Scientist: What surface does this antibody Fv cover on its target, a HEAT repeat protein from Actinomycetota?

Colleague: It spans several helices and adjoining loops, a mix of small nonpolar residues, exposed backbone and acidic side chains. The structures are computed, and every effect on binding is a model's judgement of the interface, with nothing measured.

Scientist: Here is the target: MPDDIENLVRRLVGGDSTVAPELLDLAKTDNSPILLVAAALVAGAPGDLLTRATASAATTRDRQLVAIATAHLDGDEDRLDGFVRDHLAEHPDNVLVAWIAAQHIDPQR

And the starting binder: VH: QVQLVQSGAEVKKPGASVKVSCKASGYRSRHPFMNWVRQAPGQGLEWMGNILEFVSKTNYNEKFKNRVTMTRDTSTSTVYMELSSLRSEDTAVYYCARQEGSRYTYWGQGTLVTVSS VL: DIVMTQSPDSLAVSLGERATINCKSSQSLFAESSQKNYITWYQQKPGQPPKLLIYWADTRYSGVPDRFSGSGSGTDFTLTISSLQAEDVAVYYCQNLRYDPFTFGGGTKVEIK

Predicted structure:
């Protein structure tokens, strides 16, 4: 059910690491872009997950989500900052993108 | 500069456990994975697993998943790798490596673990 | 698991000559989402941890001499040292970074002939 994916993503971004195996298991067969992106983030690699997310992305919102995840996993900070700003201007309630954005560098003072 | 300082060499008997630490300084949070890689004497590199620091999610190489545990202490910027039920073939240098994007840019000095009867 | 097959196992090259190291993956390391190949090359000298050389198949890491280059796509990759120097004597490893587990090749030992 769609609620299962939404709940798992909210729990993940809320710090509940116990959802990650379930996200990865669901991502074996479910092509929801947000699920596939979340799974790639917890796996630390694009694998087939981001390729499938690219193929299933039907909206501008989903395509932006894939681009953000790709930039994050690649460590492309300049591109990531621009993509996140553009996305959150239109979709301020996207918890997964907000979670990616919150993972800022915190150097010693 | 990111620096990774590992705990010192260990000598263990078969059946024991070992816990190796890796303390990070100069850490940048946008690269949340710490990886563990081992190298037996005269052999190649073997990926053991990693830990996603923000949620403590671990990904283990299936070869080790029943014997390895990776944990973190955010207050000390330290990650740990514990390998149980040690065998002589677990004798190796154990490295931690900080992932920066899709690459392991920073490596610890390595920790020699010797398993002998 | 992705198998990373390096060849040759060892290589002896005269100073100033070209060294070529091959790495073949059992599955494509090219990701369409990024248009990049998720393979990384490392140099390891005795008693030292591995040192990053090339990432994304062909991108030289900062500070790596330009005599090191990477090429290839999909499943076939090459590390080239255009003019071997004495300090290049080392073992070289490729690594898959597309698929968990993130396996390494078996290594290629480069020596002076």
């Amino acid at each position: 059910m769609p609620d299962d994916i939404e709940n798992l993503v909210r729990r993940l971004v809320g710090g509940d690491s116990t959802v990650a195996p379930e996200l990865l298991d669901l991502a074996k067969t479910d092509n929801s872009p947000i699920l596939l992106v979340a799974a790639a983030l917890v796996a630390g690699a694009p694998g087939d997950l981001l390729t499938r997310a690219t193929a299933s992305a039907a909206t501008t919102r989903d395509r932006q989500l894939v681009a953000i995840a790709t930039a994050h996993l690649d460590g492309d900070e300049d591109r990531l900052d621009g993509f996140v700003r553009d996305h959150l201007a239109e979709h301020p309630d996207n918890v997964l993108v907000a979670w990616i954005a919150a993972q800022h560098i915190d150097p010693q003072r | 500069q990111v620096q990774l300082v590992q705990s010192g060499a260990e000598v263990k008997k078969p059946g024991a456990s070992v816990k190796v630490s890796c303390k990070a300084s100069g850490y940048r949070s946008r690269h949340p994975f710490m990886n563990w890689v081992r190298q037996a004497p005269g052999q190649g590199l073997e990926w053991m697993g990693n830990i996603l620091e923000f949620v403590s999610k671990t990904n283990y190489n299936e070869k080790f998943k029943n014997r390895v545990t990776m944990t973190r202490d955010t207050s000390t910027s330290t990650v740990y790798m514990e390998l149980s039920s040690l065998r002589s073939e677990d004798t190796a240098v154990y490295y931690c490596a900080r992932q920066e994007g899709s690459r392991y840019t920073y490596w610890g000095q390595g920790t020699l673990v010797t398993v002998s009867s | 698991d992705i198998v990373m097959t390096q060849s040759p196992d060892s290589l002896a090259v005269s100073l100033g000559e070209r060294a070529t190291i091959n790495c073949k993956s059992s599955q494509s390391l090219f990701a369409e989402s990024s248009q990049k190949n998720y393979i990384t090359w490392y140099q390891q000298k005795p008693g030292q941890p591995p040192k990053l050389l090339i990432y994304w198949a062909d991108t030289r890491y900062s500070g790596v001499p330009d005599r090191f280059s990477g090429s290839g796509s999909g499943t076939d990759f090459t590390l080239t040292i255009s003019s071997l120097q004495a300090e290049d004597v080392a073992v070289y490893y490729c690594q898959n970074l597309r698929y968990d587990p993130f396996t390494f090749g078996g290594g290629t030992k480069v020596e002076i002939k």

Numbering runs sequentially along each chain. I'll mark binder residues as heavy-chain or light-chain, so all others are the target's. We compare each trial with the reference, the best design so far.

Light-chain S33, in CDR-L1, rests against L50. How does S33→V alter recognition of the target?

Colleague: Predicted recognition worsens. Valine reaches T51 and T70 as well as L50, but light-chain R98 loses its hydrogen bond to T51 and light-chain Y38 its packing against D74. The branched side chain may displace its neighbours.

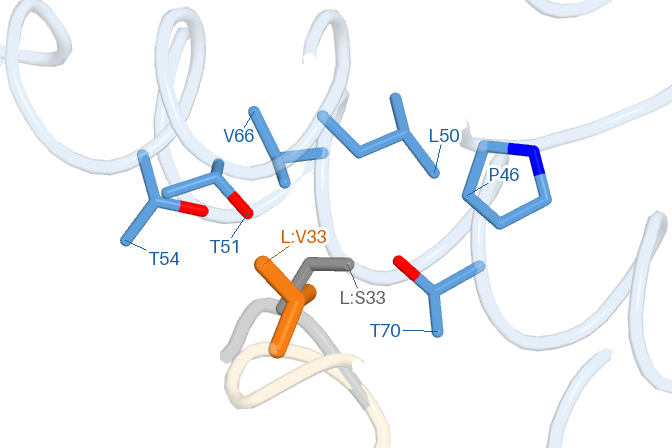
Light-chain S33→V near L50, T51 and T70, with the old side chain gray, the new one orange and target residues blue. Dashes in these pictures mark polar contacts in a single prediction; the text goes by what most predictions agree on, which may be fewer bonds.

Scientist: Heavy-chain F54, in CDR-H2, lies against Q103. Would F54→N bind any differently?

Colleague: Yes, more strongly in the prediction, so it becomes the reference. Asparagine touches the same residue, so the contacts alone don't explain the gain. A small amide may suit a polar glutamine better than an aromatic ring does.

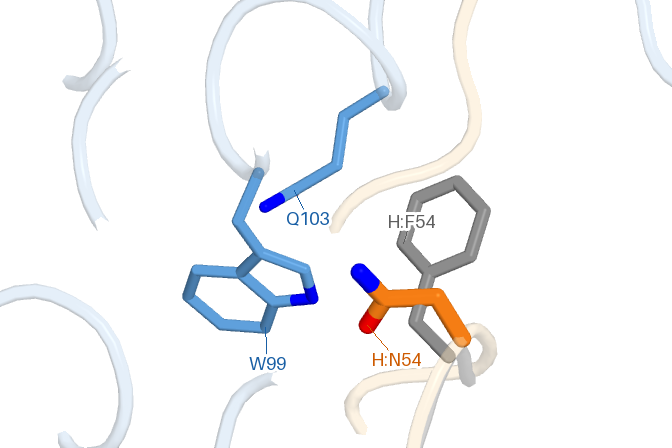
Heavy-chain F54→N beside W99 and Q103.

Scientist: Heavy-chain R30, in CDR-H1, touches H104 and forms a salt bridge with E77. Explain what R30→H does.

Colleague: It leaves predicted binding about unchanged, and the reference stays. Histidine hydrogen-bonds to E77 and H104, while heavy-chain S102 loses its bonds to the L73 backbone. The salt bridge appears replaceable.

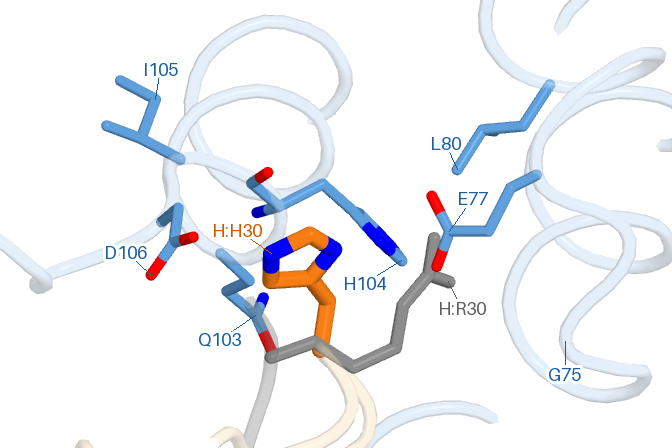
Heavy-chain R30→H with E77 and H104.

Scientist: At light-chain S33, next to L50, how does S33→G change binding?

Colleague: It sharply erodes predicted binding. The model cannot place the binder reliably, so there are no new contacts to interpret. Glycine removes the side chain and may loosen the loop. Since valine also falls short, serine's size and polarity seem a good fit.

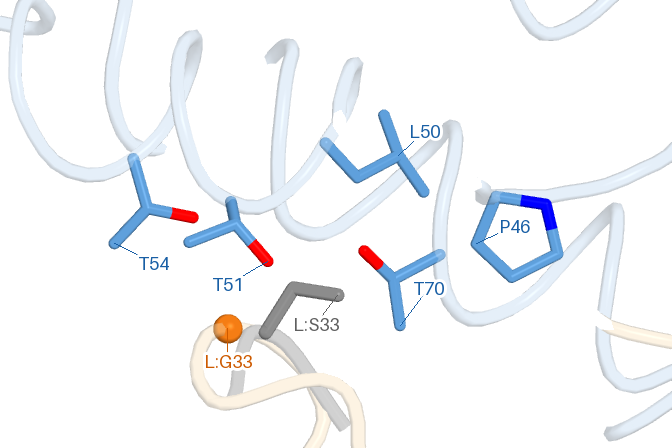
Light-chain S33→G near L50 and T51.

Scientist: Heavy-chain R103, in CDR-H3, hydrogen-bonds to the backbone of D74. How does R103→N affect recognition?

Colleague: Predicted recognition is essentially unchanged. Asparagine makes no consistent contact with the target, which suggests arginine's bond contributes little. We keep the reference.

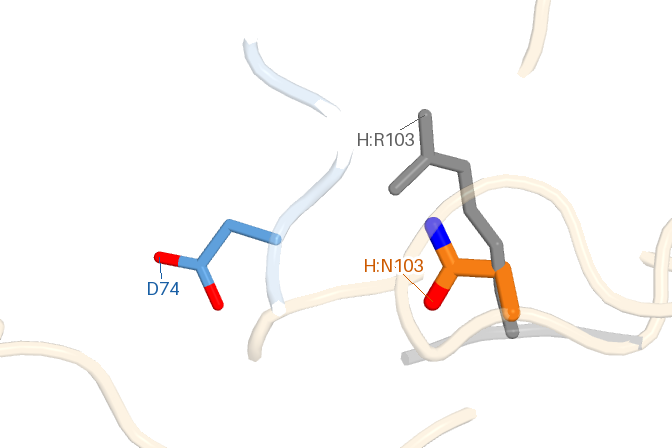
Heavy-chain R103→N and D74.

Scientist: Light-chain Y99, in CDR-L3, lies against G47 and D48 and hydrogen-bonds to D48. Would Y99→L bind differently?

Colleague: Yes, far more weakly by the prediction, and no dependable bound structure emerges. Leucine offers neither a flat ring nor a hydroxyl. Either could matter, and this mutation doesn't separate them.

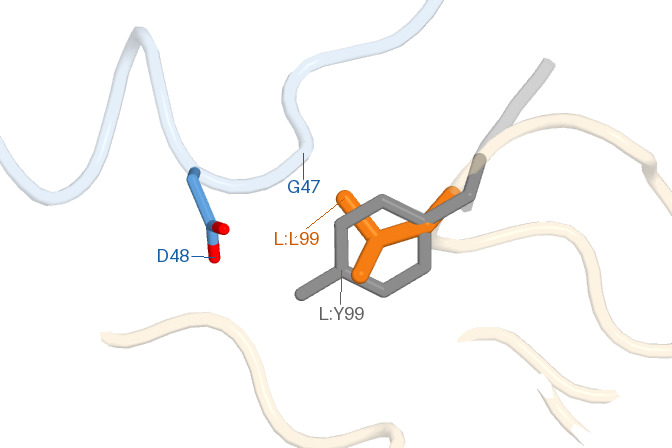
Light-chain Y99→L at G47 and D48.

Scientist: Heavy-chain S102, in CDR-H3, hydrogen-bonds to the L73 backbone. What does S102→R do to binding?

Colleague: It leaves computed binding much the same, so we don't keep it. Arginine trades the L73 bonds for a salt bridge with D74. Elsewhere, heavy-chain N50 gains a bond to the G44 backbone and heavy-chain N59 loses one to the V42 backbone. The exchanges may cancel out.

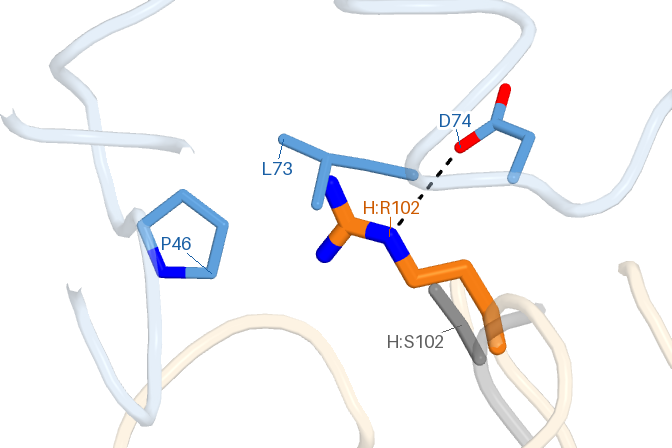
Heavy-chain S102→R near L73 and D74.

Scientist: Heavy-chain S29, in CDR-H1, only grazes Q103, H104 and I105. Briefly, how does S29→E change binding?

Colleague: Predicted binding stays about as is, and so does the reference. The glutamate sits near E77, where like charges should repel, but the position apparently has enough freedom to tolerate that.

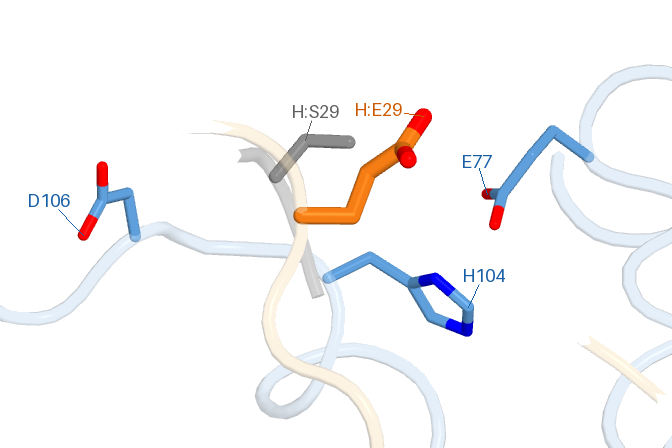
Heavy-chain S29→E near E77, H104 and D106.

Scientist: Light-chain F102, in CDR-L3, contacts A45. How does F102→M alter recognition?

Colleague: Predicted recognition improves, giving a new reference. Methionine keeps the A45 contact, and heavy-chain K57 now touches V42, although heavy-chain N59 and heavy-chain S102 lose bonds to the target backbone. Those changes don't clearly explain the gain. A flexible nonpolar chain may fit this loop of small residues better than a rigid ring.

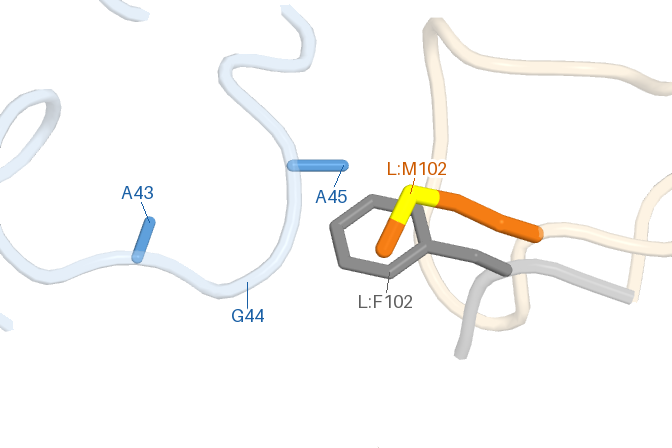
Light-chain F102→M beside A43, G44 and A45.

Scientist: Heavy-chain S29 still just brushes Q103 to I105. Would S29→R bind any differently?

Colleague: No, essentially no differently in the model, and it isn't retained. Arginine forms a salt bridge with E77 and a hydrogen bond to the H104 backbone. With opposite charges faring alike, charge here seems to matter little.

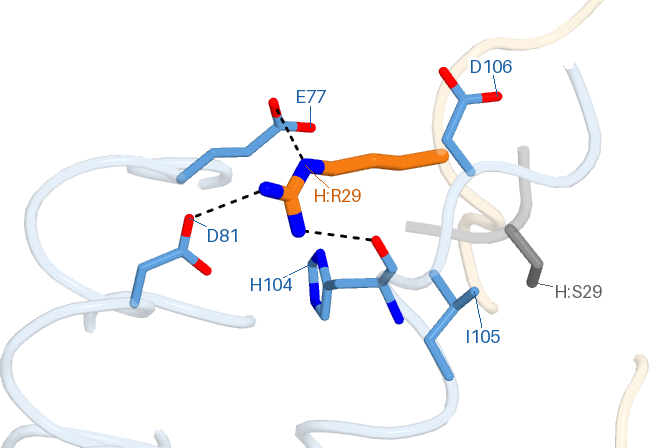
Heavy-chain S29→R near E77 and H104, with the old binder laid onto the new pose.

Scientist: Heavy-chain R28, in CDR-H1, rests on D106 and P107 in the reference. Explain what R28→M does.

Colleague: It leaves predicted binding about unchanged, and the reference holds. Methionine only skims H104 and I105, so arginine's contacts near the end of the target chain look dispensable.

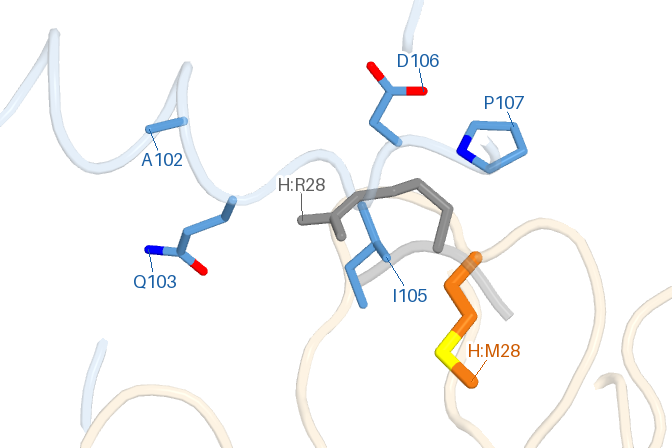
Heavy-chain R28→M near I105, D106 and P107.

Scientist: Heavy-chain R30 pairs with E77 and hydrogen-bonds to H104. How does R30→E change binding?

Colleague: It erodes predicted binding. Glutamate finds no stable partner, and light-chain K36 loses a salt bridge with D74. Since histidine is tolerated, repulsion from this acidic patch is a likelier cause than the missing positive charge.

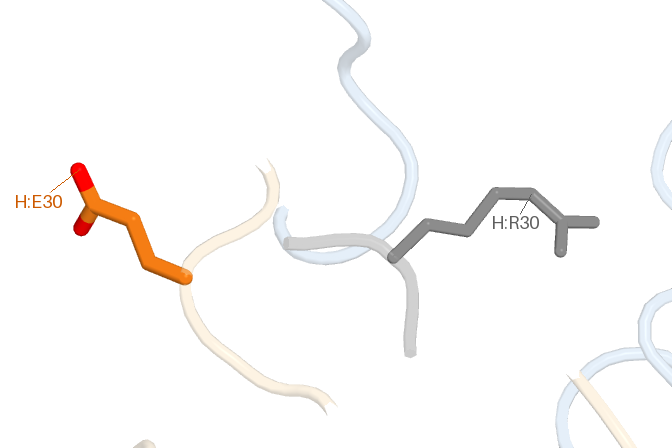
Heavy-chain R30→E, with the old binder laid onto the new pose and no target residue close enough to draw.

Scientist: Take heavy-chain R28, against D106 and P107. How does R28→T affect recognition?

Colleague: Predicted recognition hardly changes, so the arginine stays. Threonine touches just P107. As with methionine, the result suggests that this position demands no particular length or charge.

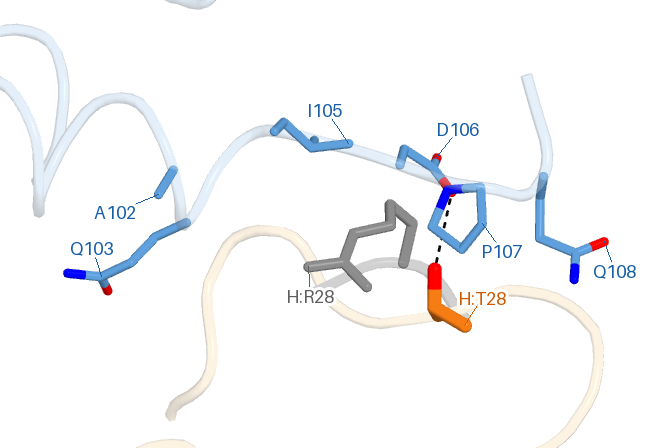
Heavy-chain R28→T near D106 and P107.

Scientist: Light-chain D100, in CDR-L3, sits at the fringe of G44 and A45. Would D100→P bind differently?

Colleague: No, about the same by the prediction, and we keep the reference. Proline settles against A45, while heavy-chain N59 and heavy-chain Q99 gain bonds to the V42 and G44 backbones, respectively. The loop seems to accept the rigid ring, but the extra contacts bring no evident benefit.

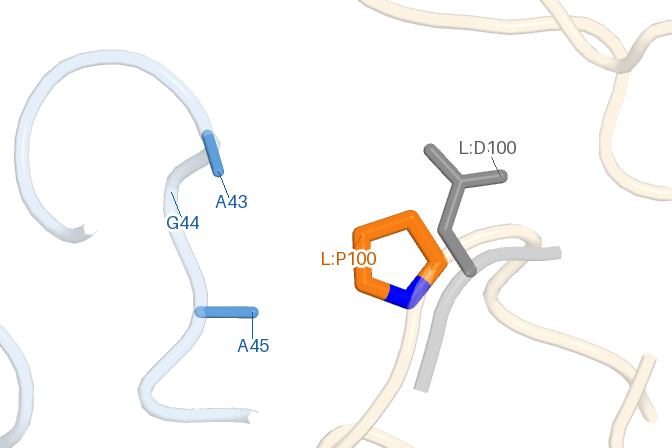
Light-chain D100→P beside A43, G44 and A45.

Scientist: Heavy-chain G101, in CDR-H3, makes only glancing contact with L73, D74 and G75. What does G101→R do?

Colleague: It severely impairs predicted binding. Arginine presses against D74 and G75 and bonds to the G75 backbone, but heavy-chain R103 and light-chain K36 lose their links to D74. Losing the heavy-chain R103 bond is tolerated in the earlier trial, so crowding, or a backbone shape that needs glycine, is the more plausible cause.

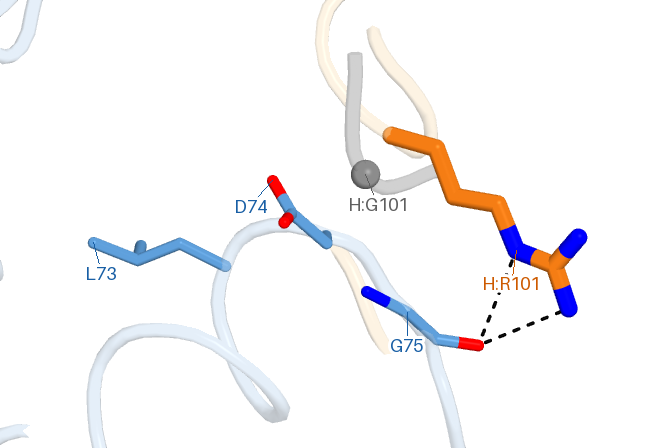
Heavy-chain G101→R at L73, D74 and G75.

Scientist: Consider heavy-chain R30, with its links to E77 and H104. How does R30→G change binding?

Colleague: It boosts predicted binding and becomes the reference. The glycine backbone hydrogen-bonds to that of Q103, and heavy-chain Y27 now lies against I105 and bonds to the H104 and D106 backbones. That apparently outweighs lost contacts, including heavy-chain N54 with Q103 and light-chain S33 with L50. Glycine may let the loop settle in a way that arginine, histidine and glutamate don't allow.

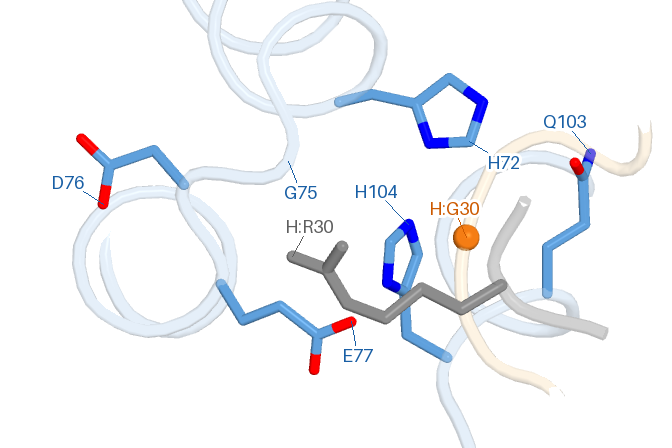
Heavy-chain R30→G near E77, Q103 and H104.

Scientist: Heavy-chain K57, in CDR-H2, touches A20. How does K57→H alter recognition?

Colleague: Predicted recognition improves, and this is the new reference. Histidine nestles against A20, P21 and V42 and hydrogen-bonds to the V42 backbone. Heavy-chain N59 bonds there too, and heavy-chain S102 bonds to D74, though some contacts with G15 and G44 go. A compact ring with a polar nitrogen probably suits this nonpolar patch and its exposed backbone better than lysine.

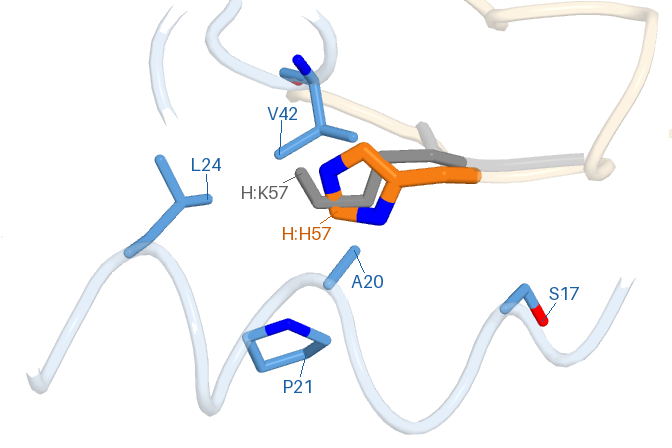
Heavy-chain K57→H with A20, P21 and V42.

Scientist: Which design comes out best overall?

Colleague: The one combining heavy-chain R30→G + F54→N + K57→H with light-chain F102→M. Its predicted binding is far better than the start's, and its interface is modelled with confidence.

Its sequence is: VH: QVQLVQSGAEVKKPGASVKVSCKASGYRSGHPFMNWVRQAPGQGLEWMGNILENVSHTNYNEKFKNRVTMTRDTSTSTVYMELSSLRSEDTAVYYCARQEGSRYTYWGQGTLVTVSS VL: DIVMTQSPDSLAVSLGERATINCKSSQSLFAESSQKNYITWYQQKPGQPPKLLIYWADTRYSGVPDRFSGSGSGTDFTLTISSLQAEDVAVYYCQNLRYDPMTFGGGTKVEIK

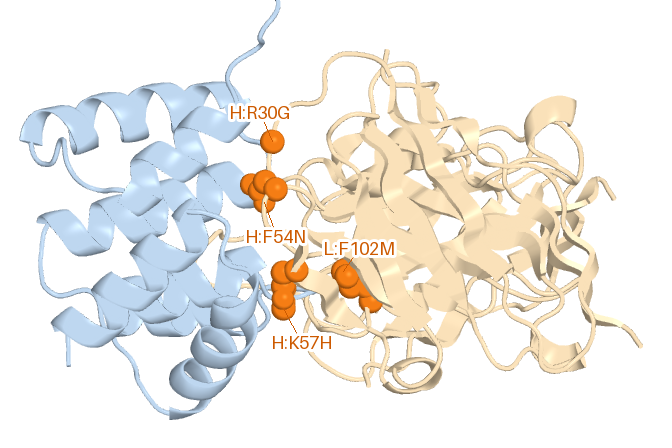
The final complex, with the target pale blue, the binder pale orange and side chains that differ from the start as orange spheres.

Scientist: So what does this target want from a binder?

Colleague: The predictions favor close fit and hydrogen bonds to its backbone. Around V42 to A45, they favor histidine at heavy-chain 57 and flexible methionine at light-chain 102. Near W99 and Q103, they favor a small amide at heavy-chain 54 and glycine at heavy-chain 30, with heavy-chain Y27 lying along H104 to P107.

They also favor keeping light-chain Y99 against G47 and D48, serine at light-chain 33 beside L50, and glycine at heavy-chain 101. Light-chain R98 pairs with D48, and light-chain Y38 and W56 flank D74, though no trial tests those directly. Heavy-chain 28, 29, 102 and 103 and light-chain 100 tolerate the mutations tried.

The predictions argue against valine or glycine at light-chain 33, leucine at light-chain 99, an acid at heavy-chain 30 and a bulky arginine at heavy-chain 101. Despite the acidic surface, adding salt bridges to D74 or E77 brings no predicted gain.